A nanobody against an SgcJ/EcaC family oxidoreductase

The surface that this nanobody covered had three parts: an acidic stretch of helix, a patch of aromatic side chains on neighbouring strands, and loops with exposed backbone. It belonged to an SgcJ/EcaC family oxidoreductase from an Acidobacteriota bacterium. All structures and binding outcomes here were predicted by computation, and none was measured.

Target sequence: MKRLIHLLVPVCLAGSLFAGDSQTDIDRDVWDVIRRTVVESDIEGMAATYHPDAVFVFPGGTRLIREQLAEWGRDMVEMKAAGTTAKVAFRFTERQVDEHTAFEVGMFKYTATTKSGESTSYHVPFEALLVKKDGRWLMMMERQHAQVGEDAWNASQPLRAGS

Starting nanobody: QVQLVESGGGSVQAGGSLRLSCAASGYTYILYAMGWFRQAPGKEREGVAALSVGDGKTYYADSVKGRFTVSLDNAKNTVYLQMNSLKPEDTALYYCAASTRNVFGFFLRSQWDYWGQGTQVTVSA

Co-folded model of the target and the binder:
């Protein structure tokens, strides 16, 4: 009697499906929303990507996210008055995604375009802690590092297409 | 808690040069941008030049490109503004500014956390 153990390794398959679904949900709930709200200068939409108790970490210190959002909201008002527009792109070097928690490491490229059409790009390494609450992903912590040159951005790779 | 002290202002004839200095002190964390703004009587404060500490990139208003140079001496925590070929239109109170965060759109005043008291530059015809 041949005992052929055809072990389908469901753990790898289940892990792949679970990780892919959760990354897609994070992109939908957080990163795609941030991309859109930067273009639209929509501070309320951007705020919805954060847990209310989230912490912002920056080169000069830390603060509650609502304080940082108030500052970004003032920046958006001044940008609109000046006719300056913006967009942002994200690249990730690490995405540790579980069912309800995630830690993501990456870089964003922020591009500001003046009324006259001149564009300037900024490249910022960042980290995020995320939680899934009531079926939606939210940032619990965002850390931005000092901006870096374009060579560091060009060395970064998107983790998947369409992000 | 961060203090910015400008110096080097004064009066000069058109075509002349001045060098402004801004010394930063009293901070317990890294400054990530430093820059210069100016305000002429009856006008809004406007951006002149800025420097990002992280990547060393410099930015200039179109009205000063080719005439003004911003630079940083990290050892002295001092930013400079070299102003050449000065014009009467450059007459203004010049302010140093600094930020403890990344600054995008360097000429937007809302992104700058700390400000000096200003130094007067007067350019006579």
């Amino acid at each position: 009697m041949k005992r052929l153990i055809h072990l389908l390794v469901p753990v790898c398959l289940a892990g792949s499906l679970f990780a892919g679904d959760s990354q897609t949900d994070i992109d939908r709930d957080v990163w795609d929303v941030i991309r859109r709200t930067v273009v639209e200068s929509d501070i309320e939409g951007m705020a919805a990507t954060y847990h209310p108790d989230a912490v912002f970490v920056f080169p000069g210190g830390t603060r509650l996210i609502r304080e940082q959002l108030a500052e970004w909201g003032r920046d958006m008002v001044e940008m609109k008055a000046a006719g300056t527009t913006a967009k942002v792109a994200f690249r990730f070097t690490e995405r540790q995604v579980d069912e309800h928690t995630a830690f993501e490491v990456g870089m964003f490229k922020y591009t500001a375009t003046t009324k006259s059409g001149e564009s300037t790009s900024y490249h910022v390494p960042f980290e995020a802690l995320l939680v899934k609450k009531d079926g939606r992903w939210l940032m619990m912590m965002e850390r931005q590092h000092a901006q870096v040159g374009e060579d560091a951005w060009n060395a970064s790779q998107p983790l998947r297409a369409g992000s | 808690q961060v203090q910015l002290v400008e110096s080097g202002g004064g009066s000069v004839q058109a075509g002349g040069s001045l060098r402004l200095s801004c010394a930063a002190s009293g901070y317990t964390y890294i400054l990530y941008a430093m820059g210069w703004f100016r305000q002429a009587p009856g006008k809004e404060r406007e951006g002149v030049a800025a420097l990002s500490v992280g990547d060393g990139k410099t930015y200039y208003a179109d009205s000063v490109k080719g005439r003004f140079t911003v630079s940083l001496d990290n050892a002295k925590n001092t930013v400079y503004l070299q102003m050449n070929s000065l014009k009467p239109e450059d007459t203004a109170l010049y302010y140093c500014a600094a930020s403890t965060r990344n600054v995008f759109g360097f000429f937007l005043r809302s992104q700058w956390d700390y400000w000096g008291q200003g130094t007067q530059v007067t350019v006579s015809a």

Residues are numbered sequentially along each chain, without an antibody numbering scheme. Every substitution was in the binder. Each variant was built on the reference, meaning the best design up to that point, and compared with it.

The first variant was D55T/Q111Y. Binder Asp55, in CDR2, had hydrogen-bonded to target Gln147 and rested against Val148, while Gln111, in CDR3, had lain against target Asp75. Relative to the reference, the pair made the nanobody a far poorer predicted binder. No reliable pose emerged. A branched threonine or a bulky tyrosine may have fitted badly, but their effects could not be separated.

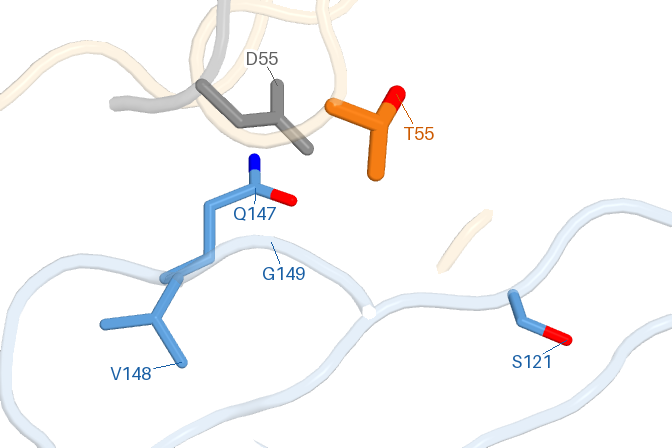
D55T beside target Gln147 and Val148, with the old side chain in gray, the new one in orange and target residues in blue. The close-ups each come from a single predicted structure, whose polar contacts are dashed; some don't hold up in repeat predictions, and the text doesn't count them.

F107N replaced a CDR3 phenylalanine that had only grazed target Glu78. In this variant, predicted binding was stronger than in the reference. Asn107 made just as little contact, but binder Arg109 gained a salt bridge to Glu78. A polar amide probably suited this peripheral position better than a hydrophobic ring with little to bury itself against. F107N was carried forward.

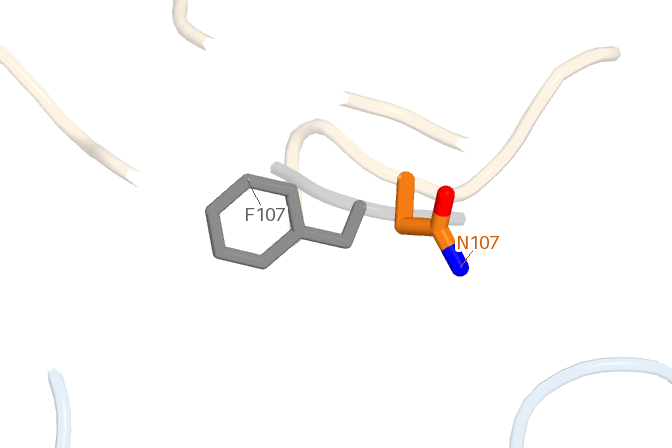
F107N, with no target residue close enough to be drawn.

Q111K put a positive charge on the binder where glutamine had leaned on target Asp75. Taken on its own, it appeared to disfavor predicted binding heavily. The complex could not be modelled with confidence, so contacts offered no explanation. Placing a lysine near an acidic helix was evidently not enough.

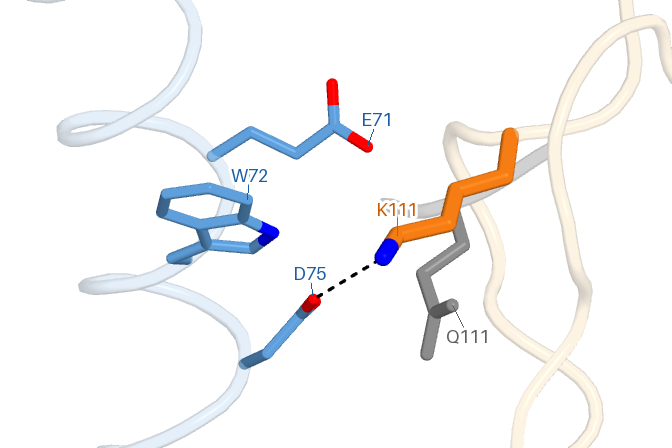
Q111K near target Glu71, Trp72 and Asp75.

N107L exchanged the binder asparagine at the fringe of target Glu78 for leucine. Relative to the reference, it gave a poorer predicted binder. Leu107 found no lasting contact, the Arg109 salt bridge disappeared, and binder Asn102 shifted its packing from target Ala146 to Val124. Asparagine had now outperformed two hydrophobic residues, which suggested that polarity here helped indirectly, perhaps through the shape of the loop.

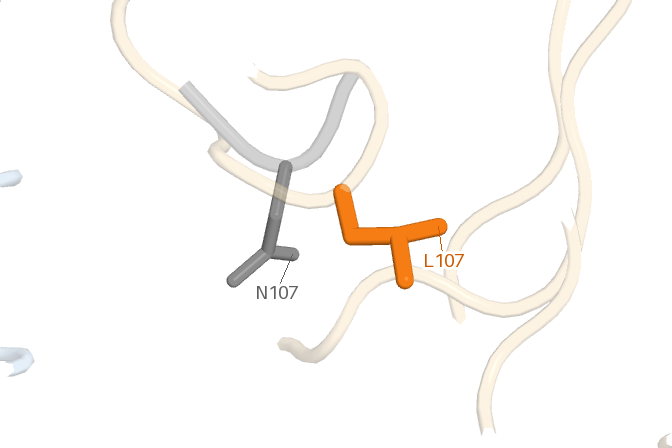
N107L, with no target residue within drawing range.

R109Y removed a CDR3 arginine that had held target Glu78 through both a backbone hydrogen bond and a salt bridge. The modelled association was weaker than in the reference. Tyr109 made no consistent contact, and binder Ser52 lost its hydrogen bond to target Gln147, although Gln111 traded packing on Asp75 for a hydrogen bond. A neutral ring probably could not replace a flexible cation beside glutamate.

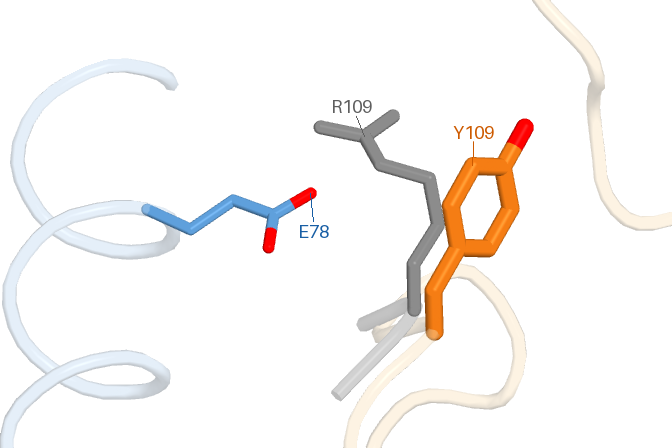
R109Y beside target Glu78.

F104W/L108I changed two hydrophobic CDR3 residues. Binder Phe104 had nestled among target Phe108, Tyr110, Tyr122 and Val124, and binder Leu108 had touched target Asp75, Glu78 and Met79. Taken together, the substitutions appeared to disfavor predicted binding severely. No dependable pose was found. Tryptophan may have been too large for the aromatic pocket, though this variant did not isolate it.

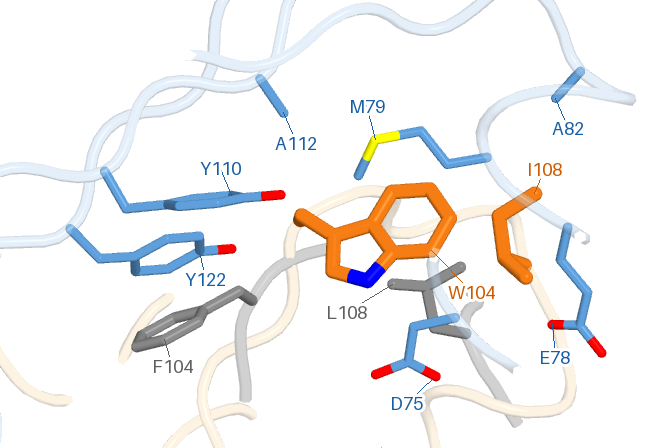
F104W/L108I, with target residues including Glu78, Met79, Tyr110 and Tyr122.

F104Y/D113S added a hydroxyl to the binder ring in that pocket and replaced a CDR3 aspartate that had brushed target Arg63. The pair made a much poorer predicted binder than the reference. Again the nanobody had no trustworthy placement. Burying a hydroxyl without a partner is costly and could have been responsible, but a role for D113S was not excluded.

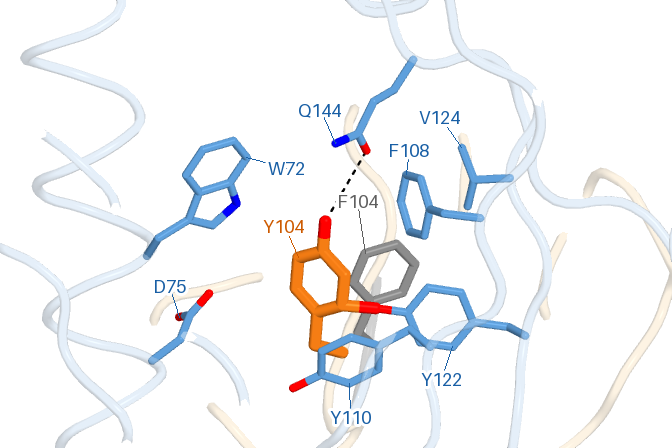
F104Y among target residues including Phe108, Tyr110, Tyr122 and Val124.

Y32V/T100S shrank two binder side chains. Tyr32, in CDR1, had rested on target Pro59 and Ala146, while Thr100, in CDR3, had touched target Phe58 and formed a backbone-to-backbone hydrogen bond with Gly60. In this variant, computed binding was stronger than in the reference. Val32 kept both contacts, and Ser100 kept the hydrogen bond while letting go of Phe58. Less bulk may have let the binder settle more comfortably against these loops, though neither substitution could be credited alone. Both joined F107N in the reference.

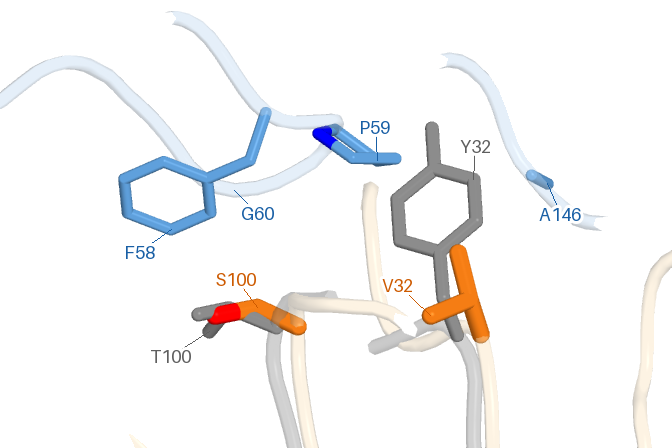
Y32V/T100S with target Phe58, Pro59, Gly60 and Ala146.

D55G/S100K altered the binder aspartate that met target Gln147 and Val148, and the serine whose backbone paired with target Gly60. Together they appeared to disfavor predicted binding strongly. Gly55 hardly reached Gln147, whereas Lys100 retained the backbone bond and added packing on Phe58 and Gly60. The lost CDR2 contacts, a long cation in a confined space, or both could have been the cause.

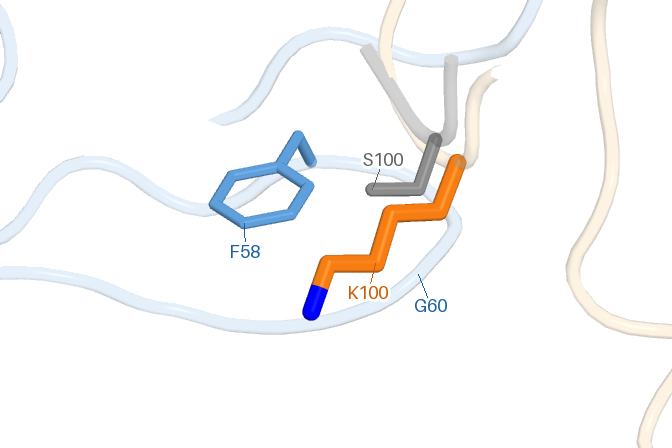
S100K beside target Phe58 and Gly60.

D55S/R109K shortened binder Asp55, the partner of target Gln147 and Val148, and replaced Arg109, which in this reference held target Glu78 only through a backbone hydrogen bond. The result was a poorer predicted binder. Lys109 preserved that bond, but Ser55 kept only the Val148 contact. Binder Asn102 also left target Ala146, and binder Gly105 lost its backbone bond to target Tyr122. Serine may have been too short for Gln147, although the lysine could also have unsettled CDR3.

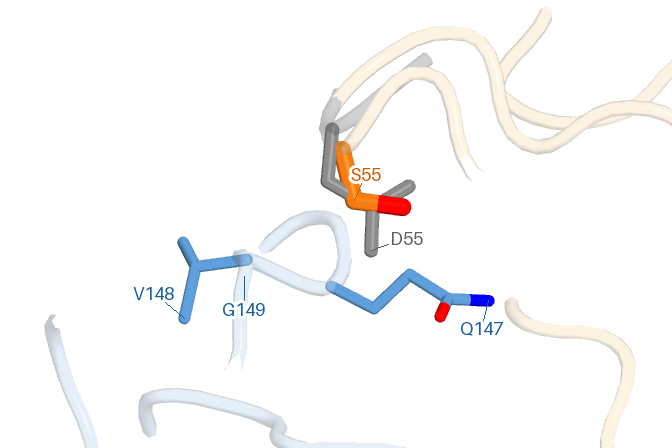
D55S near target Gln147, Val148 and Gly149.

S100R/F104S enlarged the binder residue paired with target Gly60 and removed the ring from the aromatic pocket. Modelled binding was far weaker than in the reference. Ser104 still touched target Tyr110 and Tyr122 but no longer reached Phe108 or Val124. Arg100 kept the backbone bond and gained packing, yet brought its charge close to target Arg63. An underfilled pocket and charge repulsion were both plausible costs.

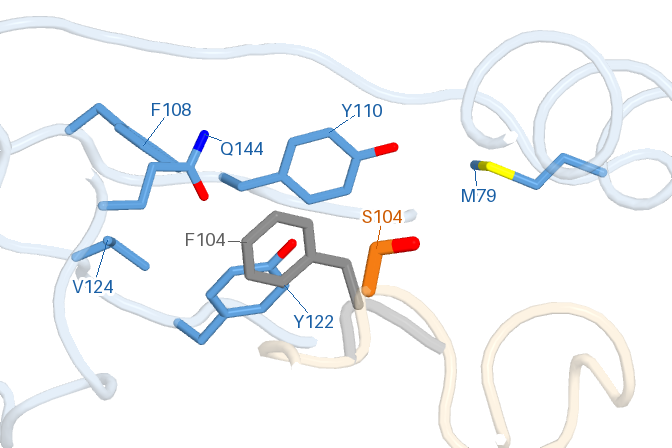
F104S with target residues including Phe108, Tyr110, Tyr122 and Val124.

Y59V/L108N involved CDR2 and CDR3. Binder Tyr59 had lain on target Thr120 and Tyr122 and hydrogen-bonded to Gln147, while binder Leu108 had covered target Glu78 and Met79. As a pair, the substitutions appeared to disfavor predicted binding. Val59 had no steady partner, and binder Asp55 lost its own bond to Gln147. Asn108 hydrogen-bonded to target Asp75, but that apparently did not repay the packing given up at both sites.

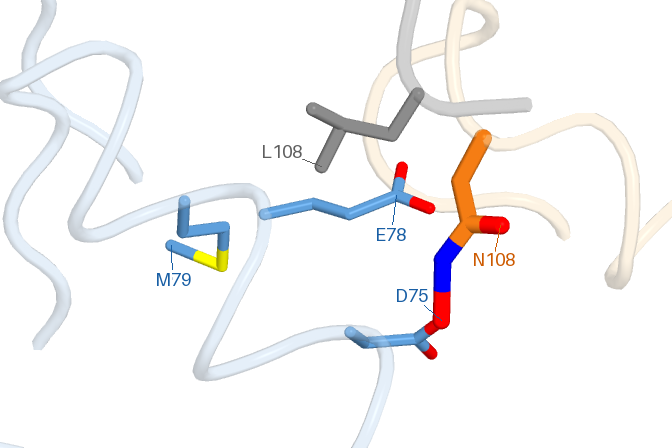
L108N beside target Asp75, Glu78 and Met79.

D55N/Y59R changed two binder residues that had both hydrogen-bonded to target Gln147 while packing nearby. Relative to the reference, it produced a poorer predicted binder. Asn55 stayed on target Val148 and bonded to its backbone, and Arg59 bonded to target Tyr122 without reproducing the ring's packing. The backbone bond to Tyr122 passed from binder Gly105 to Phe104. The new hydrogen bonds seemed an inadequate exchange for the original arrangement around Gln147.

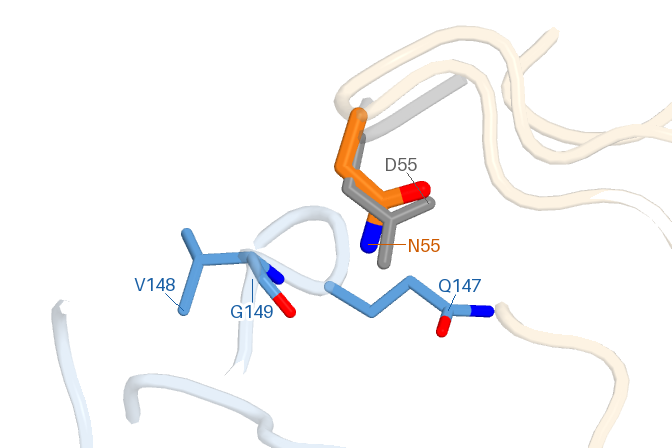
D55N with target Gln147, Val148 and Gly149.

S100T/G105L enlarged two CDR3 residues whose backbones had bonded to target Gly60 and Tyr122, respectively. Predicted binding was about as strong as in the reference. Both bonds survived, Thr100 packed against Gly60, and Leu105 reached target Met79, Thr84 and Ala112. There was evidently room for leucine, but any benefit may have been offset by the return of threonine or the loss of glycine's flexibility. The reference was retained.

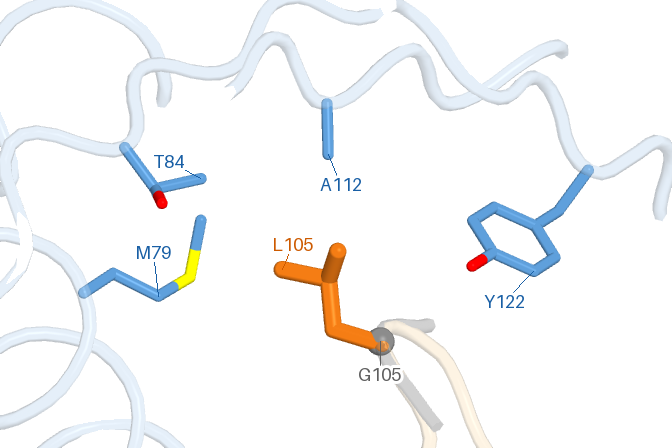
G105L among target Met79, Thr84, Ala112 and Tyr122.

N102S/R109Y replaced binder Asn102, which had bonded to the backbone of target His145 and Gln147 and touched Ala146, along with Arg109 beside target Glu78. The combination appeared to disfavor predicted binding greatly. Ser102 kept the hydrogen bonds but lost Ala146, and Tyr109 again lacked a stable contact. R109Y alone had cost less in an earlier reference, which hinted that the shorter serine added to the damage.

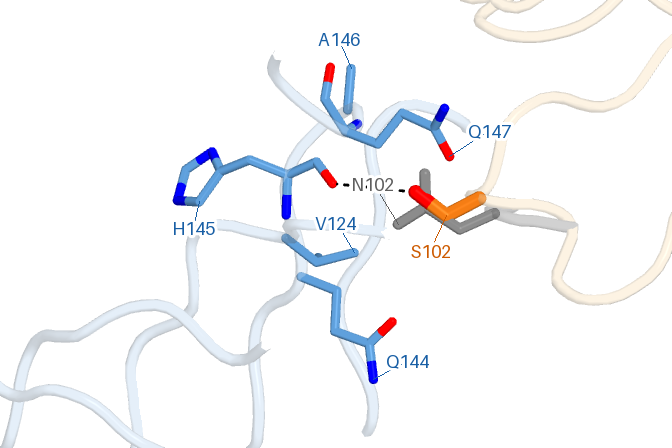
N102S beside target His145, Ala146 and Gln147.

L108I moved the branch point of the binder side chain lying on target Glu78 and Met79. It made the nanobody a roughly equivalent predicted binder, and the reference stayed unchanged. Ile108 kept both contacts. Elsewhere, binder Arg101 and Ser110 gained packing on target Glu71 and Arg74, respectively, while Val32 and Asn102 lost target Ala146. Either aliphatic isomer seemed to serve, which pointed to tryptophan as the likelier problem in F104W/L108I.

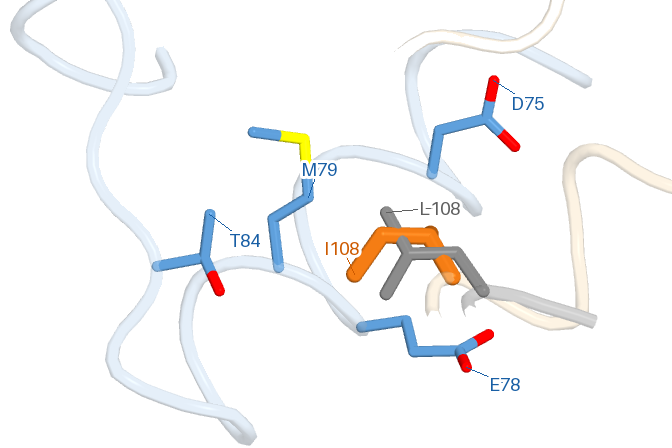
L108I with target Asp75, Glu78, Met79 and Thr84.

D55S/Q111K combined changes to the binder aspartate at target Gln147 and Val148 and the glutamine on target Asp75. Computed binding was much weaker than in the reference. Lys111 formed salt bridges with target Glu71 and Asp75, but Ser55 had no bond to Gln147, and binder Leu108 slipped off target Met79. Given the earlier result for Q111K alone, the lysine probably disturbed the fit more than its charge pairs helped.

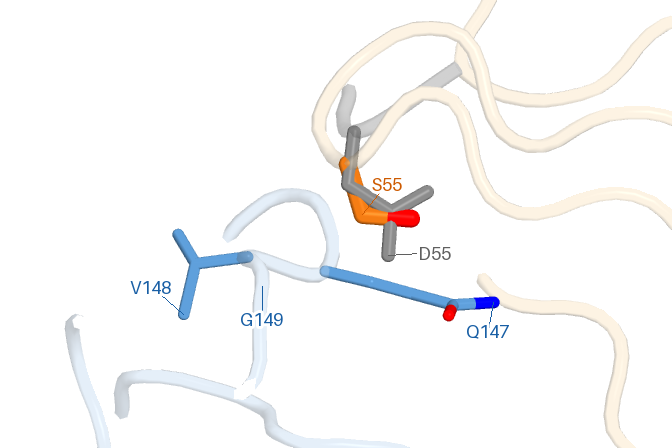
D55S beside target Gln147, Val148 and Gly149.

D55Y/L108P placed a large ring where binder Asp55 had met target Gln147 and Val148, and a proline where binder Leu108 had covered target Glu78 and Met79. Together they appeared to disfavor predicted binding sharply. No credible pose remained to inspect. Tyrosine may have crowded the target loop, or proline may have distorted CDR3.

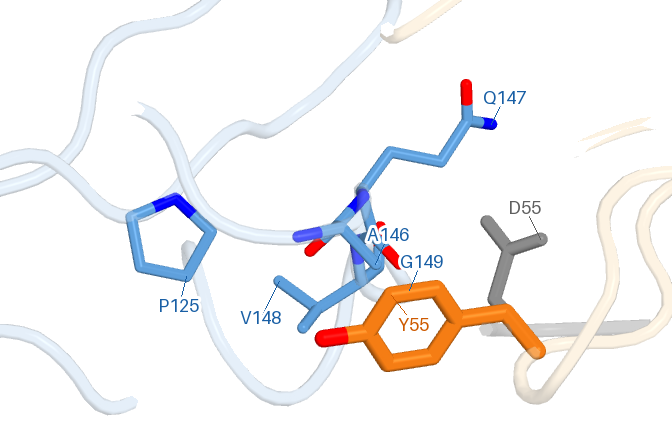
D55Y laid onto the earlier design's pose, near target residues including Gln147 and Val148.

The best design overall carried Y32V/T100S/F107N. It was predicted to bind far better than the starting nanobody, and its interface was modelled with confidence.

Final nanobody: QVQLVESGGGSVQAGGSLRLSCAASGYTYILVAMGWFRQAPGKEREGVAALSVGDGKTYYADSVKGRFTVSLDNAKNTVYLQMNSLKPEDTALYYCAASSRNVFGFNLRSQWDYWGQGTQVTVSA

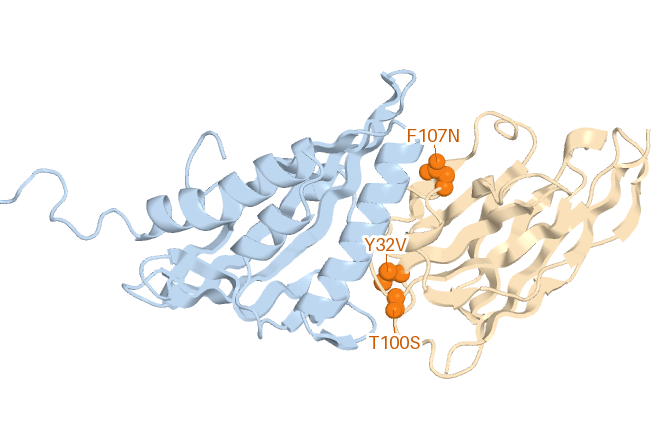
The whole final complex, with the target in pale blue, the binder in pale orange and the side chains that differ from the start as orange spheres.

The predictions favored a binder that filled the pocket of target Phe108, Tyr110, Tyr122 and Val124 with phenylalanine at position 104. Around target Gln147 they favored binder Asp55, Tyr59 and Asn102, supported by Ser52, although the evidence at positions 55, 59, 102 and 104 came entirely from paired substitutions. Along the acidic helix they favored leucine or isoleucine at binder position 108, arginine at 109 and neutral glutamine at 111. Binder Arg101 and Ser110 supplied salt bridges and hydrogen bonds to that helix but were never varied. Compact side chains suited binder positions 32 and 100, and polar asparagine suited 107.

The predictions argued against resizing the pocket ring or making it polar, putting long cations at binder positions 100 or 111, and placing hydrophobic side chains at 107. They favored preserving the existing fit and trimming spare bulk, since new packing, hydrogen bonds and even salt bridges repeatedly appeared in variants that were predicted to bind no better.